Minibinder edits against ribosomal protein uS11

The target was small ribosomal subunit protein uS11 from Dictyoglomus turgidum: MAKKKRTRGPKKEKRIVPVGVAHINSTFNNTIVTITDPEGNVLTWGSGGTAGFKGTKKGTPFAAQLAAEMAAKKAISEYGMKKVDVLVKGPGPGRETAIRALQAAGLEISLIKDVTPIPHNGCRPPRRRRV

The starting design was a 68-residue minibinder: GEYSEEEVEEREENIRETARQLGEIFREISKDPEIYRKALRQAFAELIAMQPELKDFIEELLEEILNQ

Predicted complex (target, then binder):
Amino acid sequence: MAKKKRTRGPKKEKRIVPVGVAHINSTFNNTIVTITDPEGNVLTWGSGGTAGFKGTKKGTPFAAQLAAEMAAKKAISEYGMKKVDVLVKGPGPGRETAIRALQAAGLEISLIKDVTPIPHNGCRPPRRRRV
Amino acid sequence: GEYSEEEVEEREENIRETARQLGEIFREISKDPEIYRKALRQAFAELIAMQPELKDFIEELLEEILNQ
């Protein structure tokens, strides 16, 4: 008997990940949204640059919305994701809009935690330069 | 031309900033170096797909970040 194990079409070895973690890293220049499983394996990501924004527009709330939307939609469609914990890092203006975009895309948010490192008293205030 | 010299420089700077952020984020999130490298290679392939004319630049960035 010959073994017959040529399968037709592409292999789909994606697993189902119904619960994950959304990492929102937001700066004044860009917001990156990364969605992982609970063990930290990166599944999808999106950024203001991949949403088509350039320069300072990458750091806007609207760019953050699109970054989160891109990442969430892929997680839902590719991994069947239903629910995420959200870990937010950074002072950028897109934090709230990224979170709302995750919900609007269809993810249920179980927890929101700010994990921004606090380098308090570690640095002098910046010189009074505007940029 | 379709792109000015300033626009090309801006695109390269944008990619460099994004690449550094991805490296920092993925390294912090991933505990396993093999998972980190795989995730970063996949993300950079997406960057190349978006801007294929900058493929060599993006590949050089990837090697720099992976060798840190």
């Amino acid at each position: 008997m010959a073994k017959k194990k040529r399968t037709r079409g592409p292999k789909k070895e994606k697993r189902i990940v119904p619960v994950g973690v959304a990492h929102i890293n937001s700066t004044f220049n860009n917001t990156i949204v990364t969605i992982t499983d609970p063990e930290g394996n990166v599944l999808t990501w999106g950024s203001g640059g991949t949403a088509g924004f350039k320069g300072t527009k990458k750091g806007t709330p609207f760019a953050a919305q699109l970054a989160a939307e891109m990442a969430a939609k892929k997680a839902i469609s590719e991994y069947g994701m239903k629910k995420v914990d959200v870990l937010v890092k950074g002072p950028g203006p897109g934090r709230e809009t990224a979170i709302r975009a995750l919900q609007a895309a269809g993810l249920e948010i179980s927890l929101i935690k700010d994990v921004t490192p606090i380098p308090h008293n570690g640095c002098r205030p910046p010189r009074r330069r505007r940029v | 031309g379709e792109y000015s010299e300033e626009e090309v420089e801006e695109r390269e700077e944008n990619i460099r900033e994004t690449a550094r952020q991805l490296g920092e984020i993925f390294r912090e999130i991933s505990k396993d170096p093999e998972i980190y490298r795989k995730a970063l290679r996949q993300a950079f392939a997406e960057l190349i797909a978006m801007q294929p004319e900058l493929k060599d630049f993006i590949e050089e960035l990837l090697e720099e970040i992976l060798n840190q």

The site lay across the target's strands, including N30, I32, T34 and W45, bordered by loop residues such as V42 and K54 and by helices carrying T50, K58 and K74. The binder's first helix ran from target K58 across the strands, while its second lay against target V42, W45 and T50. All structures and binding changes described here were computed, and none was measured. Each trial was built on, and compared with, the best design so far, called the template.

Trial 1. With S30->D + E46->N + M50->I applied, predicted binding fell sharply. Binder E46 had formed a salt bridge with target K74, binder M50 had rested against target T50, and binder S30 had grazed target G40 and V42. Losing the acid may have hurt, but the variant could not be placed reliably on the target, and no single edit could be blamed.

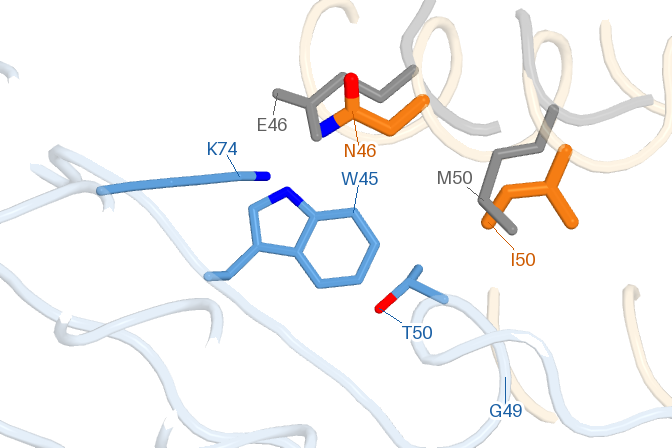
Binder M50->I and E46->N near target W45, T50 and K74, with old side chains gray, new ones orange and target residues blue. Here and below, any dashes link polar atoms that lie close in one sampled model; the text goes by what most predictions agree on, which may be fewer bonds.

Trial 2. E17->D was evaluated, and the computed call was neutral. The first-helix glutamate had paired with target K58, whereas the shorter aspartate hardly reached it. That salt bridge seemed dispensable here, at least with the charge retained. The template stayed as it was.

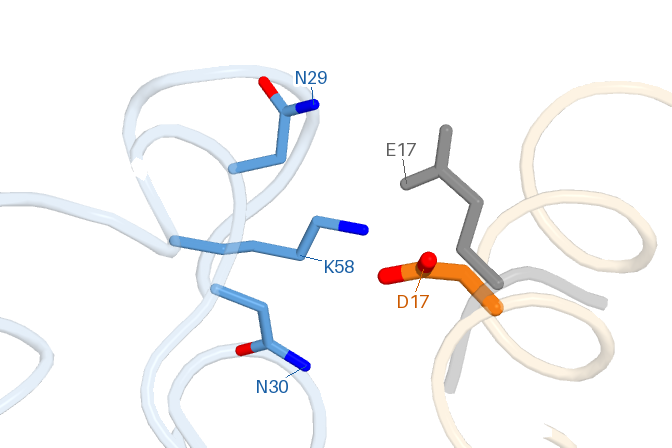
Binder E17->D beside target N29, N30 and K58.

Trial 3. When the binder took on R11->E + A39->F + E46->I, its expected engagement was severely impaired. Binder R11 had made no lasting contact, but binder A39 had sat against target V42, where a phenyl ring might crowd, and isoleucine could not replace the salt bridge to target K74. With no trustworthy pose, both explanations remained conjecture.

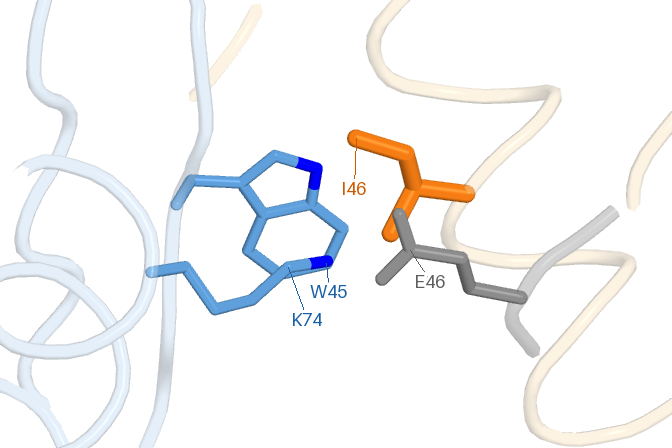
Binder E46->I with target W45 and K74.

Trial 4. In this binder, E10->T + R11->A + I29->E reduced predicted binding. Binder I29 had lain against target H23, T34, T36 and G40; glutamate kept to H23 and hydrogen-bonded to it and T34. Binder T10 lost a faint contact with target K54 and G55, while A11 settled on target G52 and F53 as the pose shifted. The new bonds may not have repaid the cost of partly burying a charge.

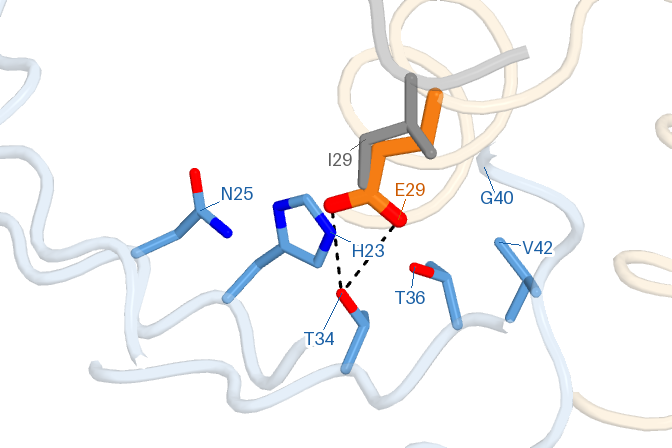
Binder I29->E among target H23, T34, T36 and G40.

Trial 5. With N14->W + A39->L applied, binding was presumably weakened, going by the prediction. Tryptophan spread over target G49, T50, F53 and K58 but gave up the asparagine's hydrogen bond to K58. Leucine touched target V42, as alanine had. Binder E17 also lost its salt bridge and F26 its contact with target W45, suggesting that the added bulk disturbed the fit.

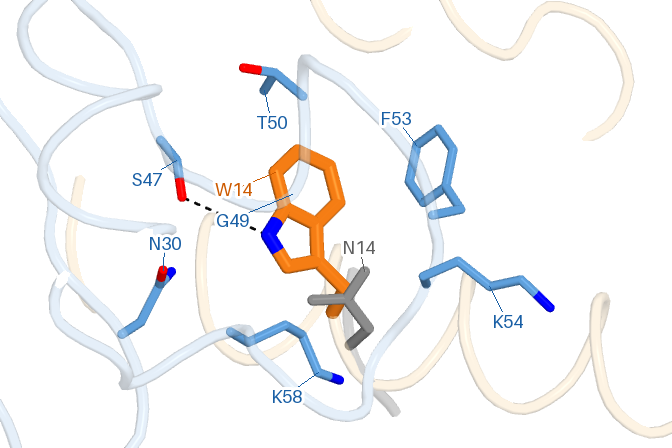
Binder N14->W with target G49, T50, F53 and K58.

Trial 6. T18->D was evaluated, and the computed call was favorable. The first-helix threonine had only brushed the target. Aspartate hydrogen-bonded to target N30 and S47 and formed a salt bridge with K58, while binder N14 gained contacts with target K54 and K58. A short carboxylate appeared well matched to this cluster of hydrogen-bond donors and positive charge. This design became the template.

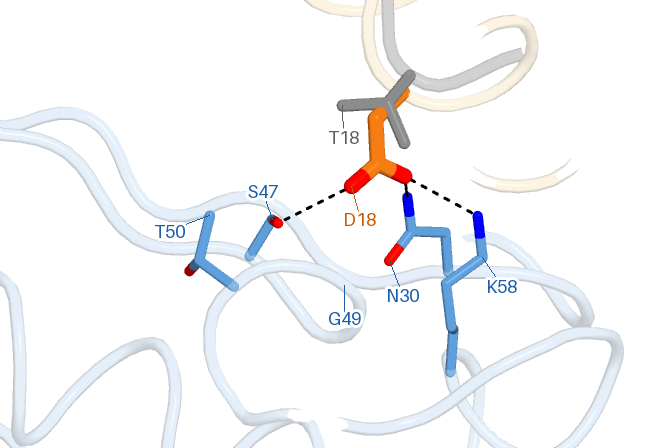
Binder T18->D beside target N30, S47 and K58.

Trial 7. Once the binder took on E2->P + F26->W, its predicted engagement was enhanced. Tryptophan kept the phenylalanine's packing against target T34, V42 and W45 and added a hydrogen bond to T34, which an indole NH can supply and a phenyl ring cannot. Binder position 2 stayed clear of the target, making W26 the likelier contributor, although it was not introduced alone. Both edits were carried forward.

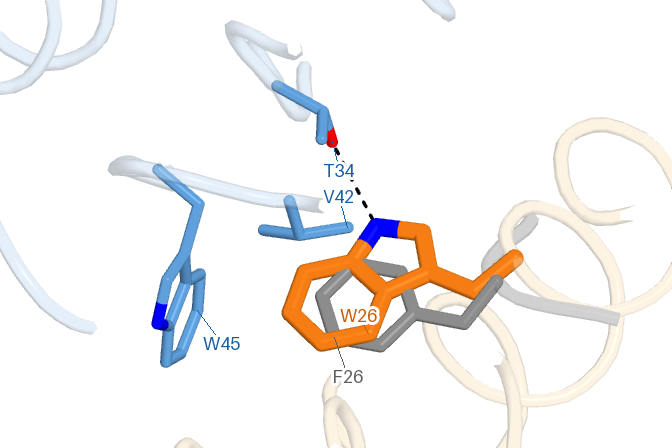
Binder F26->W against target T34, V42 and W45.

Trial 8. On this template, N14->I lowered predicted binding. The asparagine had hydrogen-bonded to the backbone of target F53 and to K58, the latter through both its side chain and its backbone. Isoleucine merely leaned on target G49 and K54. As with tryptophan earlier, nonpolar contact seemed a poor exchange for the amide's bonds.

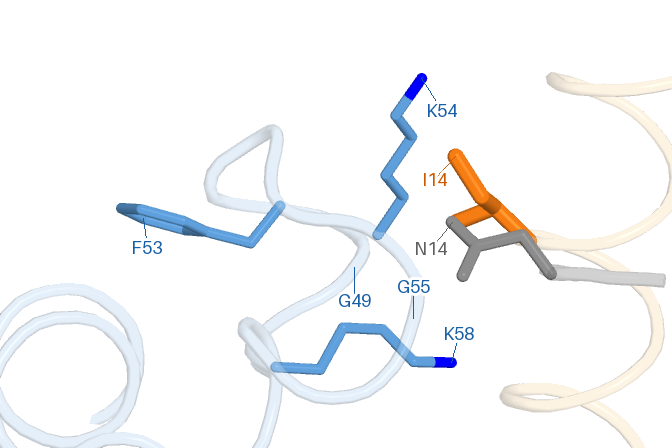
Binder N14->I near target G49, F53, K54 and K58.

Trial 9. With R11->H + Q21->M + K31->P applied, binding was expected to weaken. Methionine lay against target N25, N30 and I32 but lacked the glutamine's hydrogen bond to N30. Histidine, like arginine, only skimmed target K54, and proline brought the binder's loop against target G40 and N41. The lost bond or a stiffened loop could each have been responsible.

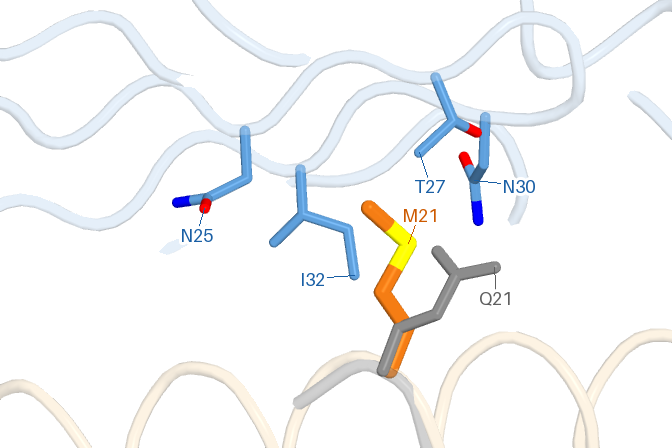
Binder Q21->M with target N25, N30 and I32.

Trial 10. S30->A + I35->A + K38->R was evaluated, and the computed call was favorable. The edited residues scarcely met the target: A30 grazed G40 as serine had, A35 drew back from N41, and R38 just reached N41. Elsewhere, binder K31 gained a salt bridge with target E39, while binder E28 lost one with target K89 and binder I29 left target T34. The loop may have settled better, but the contacts did not clearly explain the gain. All three edits entered the template.

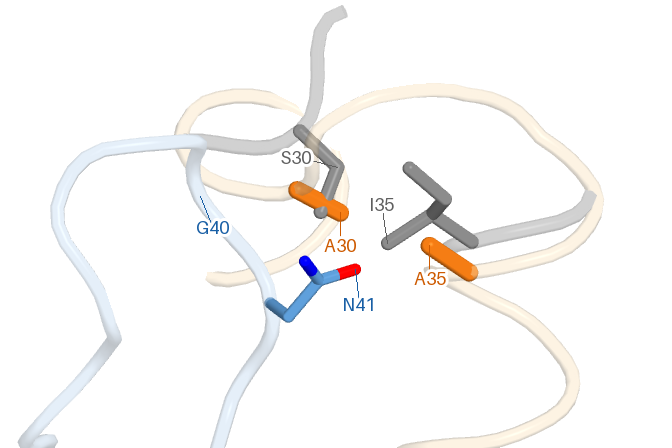
Binder I35->A and S30->A near target G40 and N41.

Trial 11. When the binder took on A43->R, its predicted engagement was greatly impaired. Arginine still touched target W45, as alanine had, but farther along the second helix E46 lost its salt bridge with target K74 and M50 left target T50. The long, charged side chain probably kept that helix from seating closely. Binder E28 regained target K89, which did not compensate.

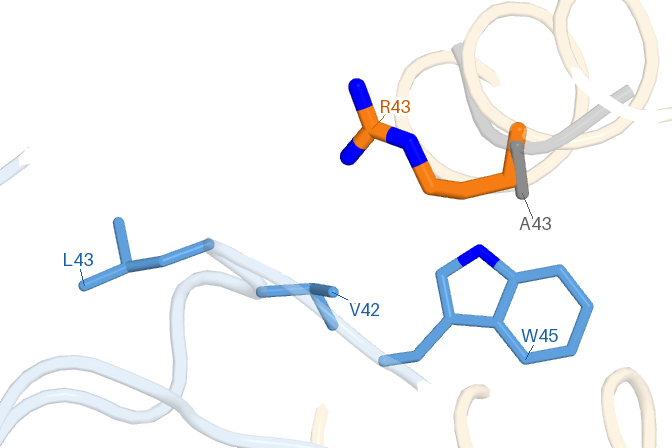
Binder A43->R beside target V42, L43 and W45.

Trial 12. In this binder, W26->T cut predicted binding steeply. Threonine only grazed target V42, abandoning the packing on T34 and W45 and the hydrogen bond to T34. Binder L22 also lost target I32, although I29 picked up target T36 and G40. This single edit suggested that the patch needed a large side chain to cover it.

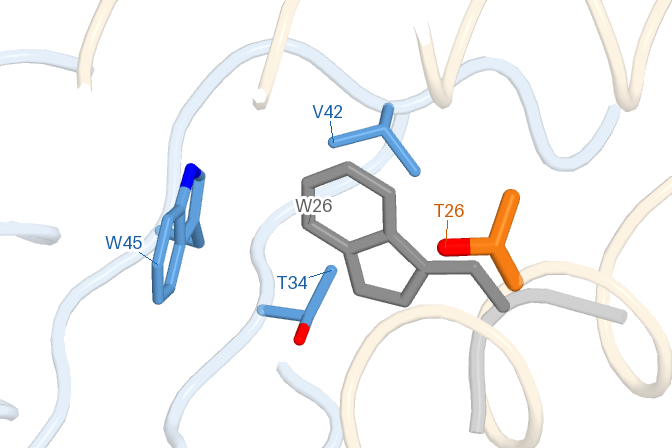
Binder W26->T with target T34, V42 and W45.

Trial 13. With E17->D + D18->N + I29->V applied, predicted binding was much reduced. Binder N18 kept the hydrogen bonds to target N30 and S47, and V29 still touched target H23. However, neither position 17 nor 18 now paired with target K58, and binder N14 loosened its hold on that lysine. Shortening E17 had been tolerated earlier, so leaving K58 without any acidic partner was a plausible cause, though not an isolated one.

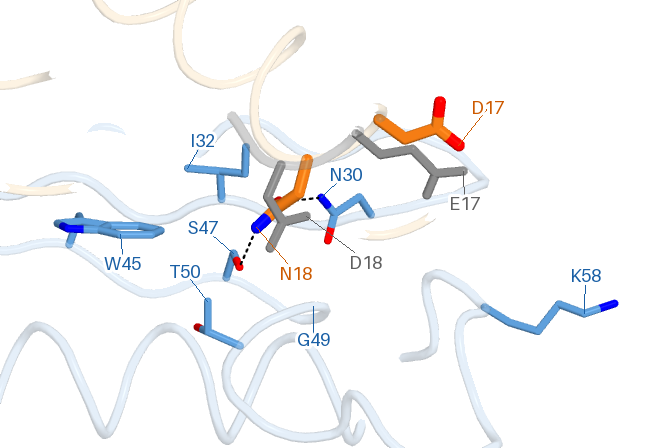
Binder D18->N and E17->D near target N30, S47 and K58.

Trial 14. W26->M + A35->S was evaluated, and the computed call was strongly unfavorable. Methionine held on to target V42 but lost T34 and W45, while serine, like alanine, hardly touched target N41. Binder E10 also lost a salt bridge with target K54, and E46 a hydrogen bond to target W45. A flexible hydrophobic chain apparently could not stand in for the broad, flat indole.

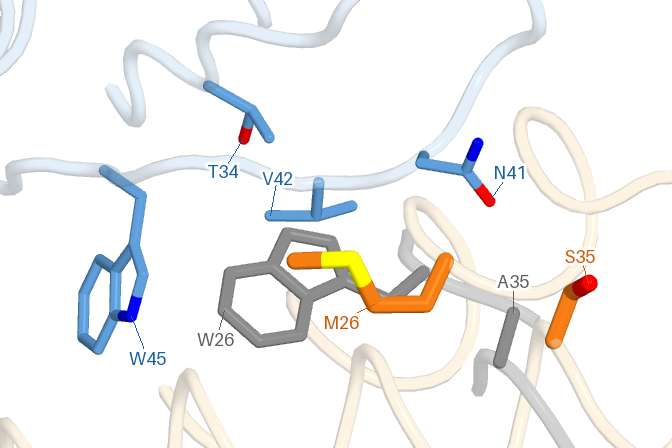
Binder W26->M and A35->S with target T34, N41, V42 and W45.

Trial 15. Once the binder took on I25->T + W26->F + M50->A, its expected engagement dropped markedly. Phenylalanine preserved the aromatic packing but not the bond to target T34. Threonine traded packing on target N25 and I32 for a hydrogen bond to N25, and alanine no longer reached target T50. Binder N14 and Q21 lost their bonds to target F53 and N30, respectively. Shrinking three interface side chains probably spread the damage.

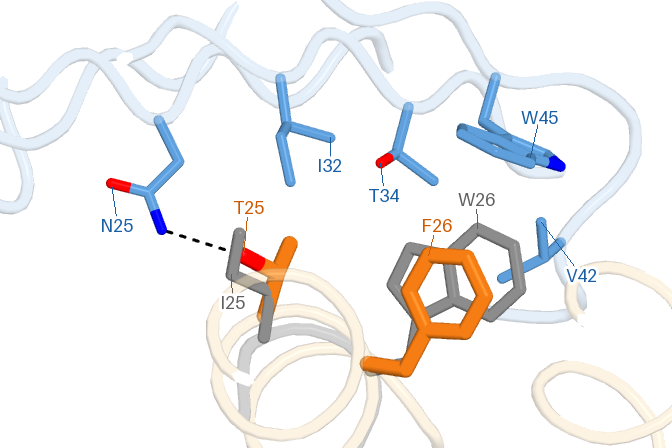
Binder W26->F and I25->T against target N25, I32, T34, V42 and W45.

Trial 16. In this binder, I29->S + A30->Q + E46->K greatly reduced predicted binding. Serine lost target H23, and glutamine made no lasting contact. Binder E46 had bonded to target W45 and K74; lysine instead packed against target L43 and W45 and hydrogen-bonded to Y79 and the L43 backbone. The pose shifted, perhaps because the reversed charge was repelled by target K74, and binder N14 lost contacts at the far end.

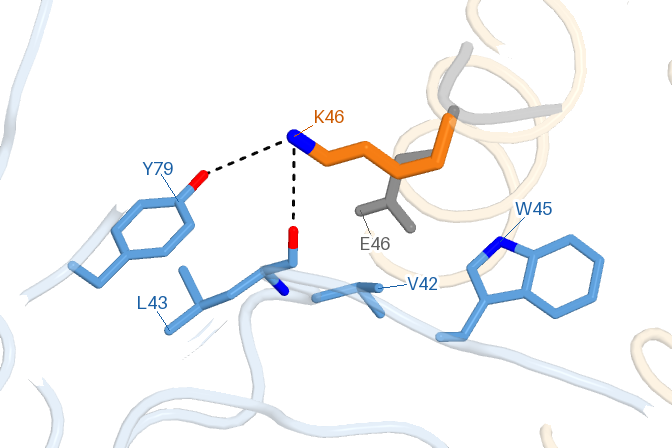
Binder E46->K with target V42, L43, W45 and Y79, the old binder laid onto the new pose.

Trial 17. With N14->R + A30->L applied, binding was predicted to be far weaker. Arginine forfeited the asparagine's bonds to target F53 and K58 and put a positive charge beside target K54. Leucine reached target N41 and V42, but binder K31 lost its salt bridge with target E39. Either edit could have hurt, although the loss at position 14 echoed the earlier replacements there.

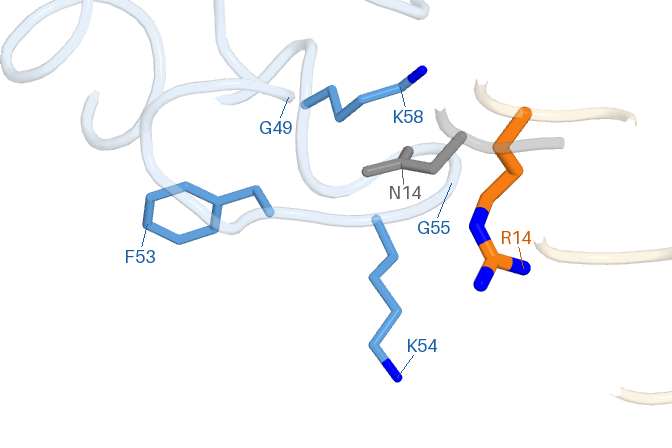
Binder N14->R near target F53, K54 and K58.

The best design came from trial 10 and carried E2->P + T18->D + F26->W + S30->A + I35->A + K38->R. Its interface was modelled with confidence, and it was predicted to bind far better than the starting design.

Its sequence was: GPYSEEEVEEREENIREDARQLGEIWREIAKDPEAYRRALRQAFAELIAMQPELKDFIEELLEEILNQ

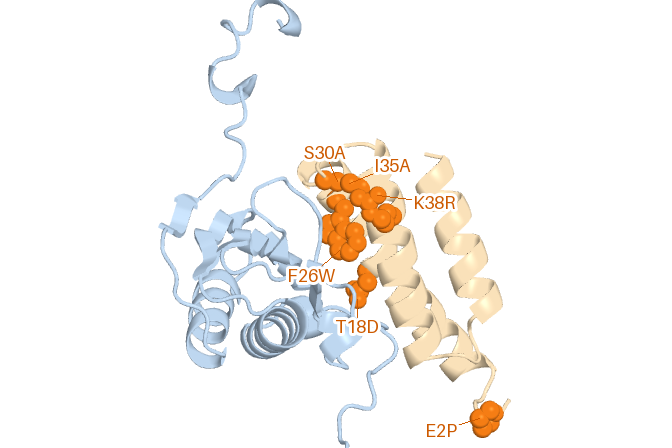
The final complex, with the target pale blue, the binder pale orange and side chains that differ from the start as orange spheres.

The predictions favored a binder that met the target's lysines with acids and covered its strands with nonpolar side chains. Around target K58, that meant aspartate at binder position 18 and asparagine at 14, with either acid tolerated at 17 when tested alone. Over target T34, V42 and W45, they favored tryptophan at binder position 26, a large aromatic able to donate a hydrogen bond. Alanine at binder position 43 suited the close approach to target W45.

With less direct evidence, they favored keeping binder Q21 for target N30, E46 for target K74 and K31 for target E39, along with nonpolar packing from binder L22, I25, I29, A39, L47 and M50. The changes to avoid were replacing the amide at position 14, shrinking the side chain at 26, putting a long charged residue at 43 and, probably, removing the negative charge at 18 or 46.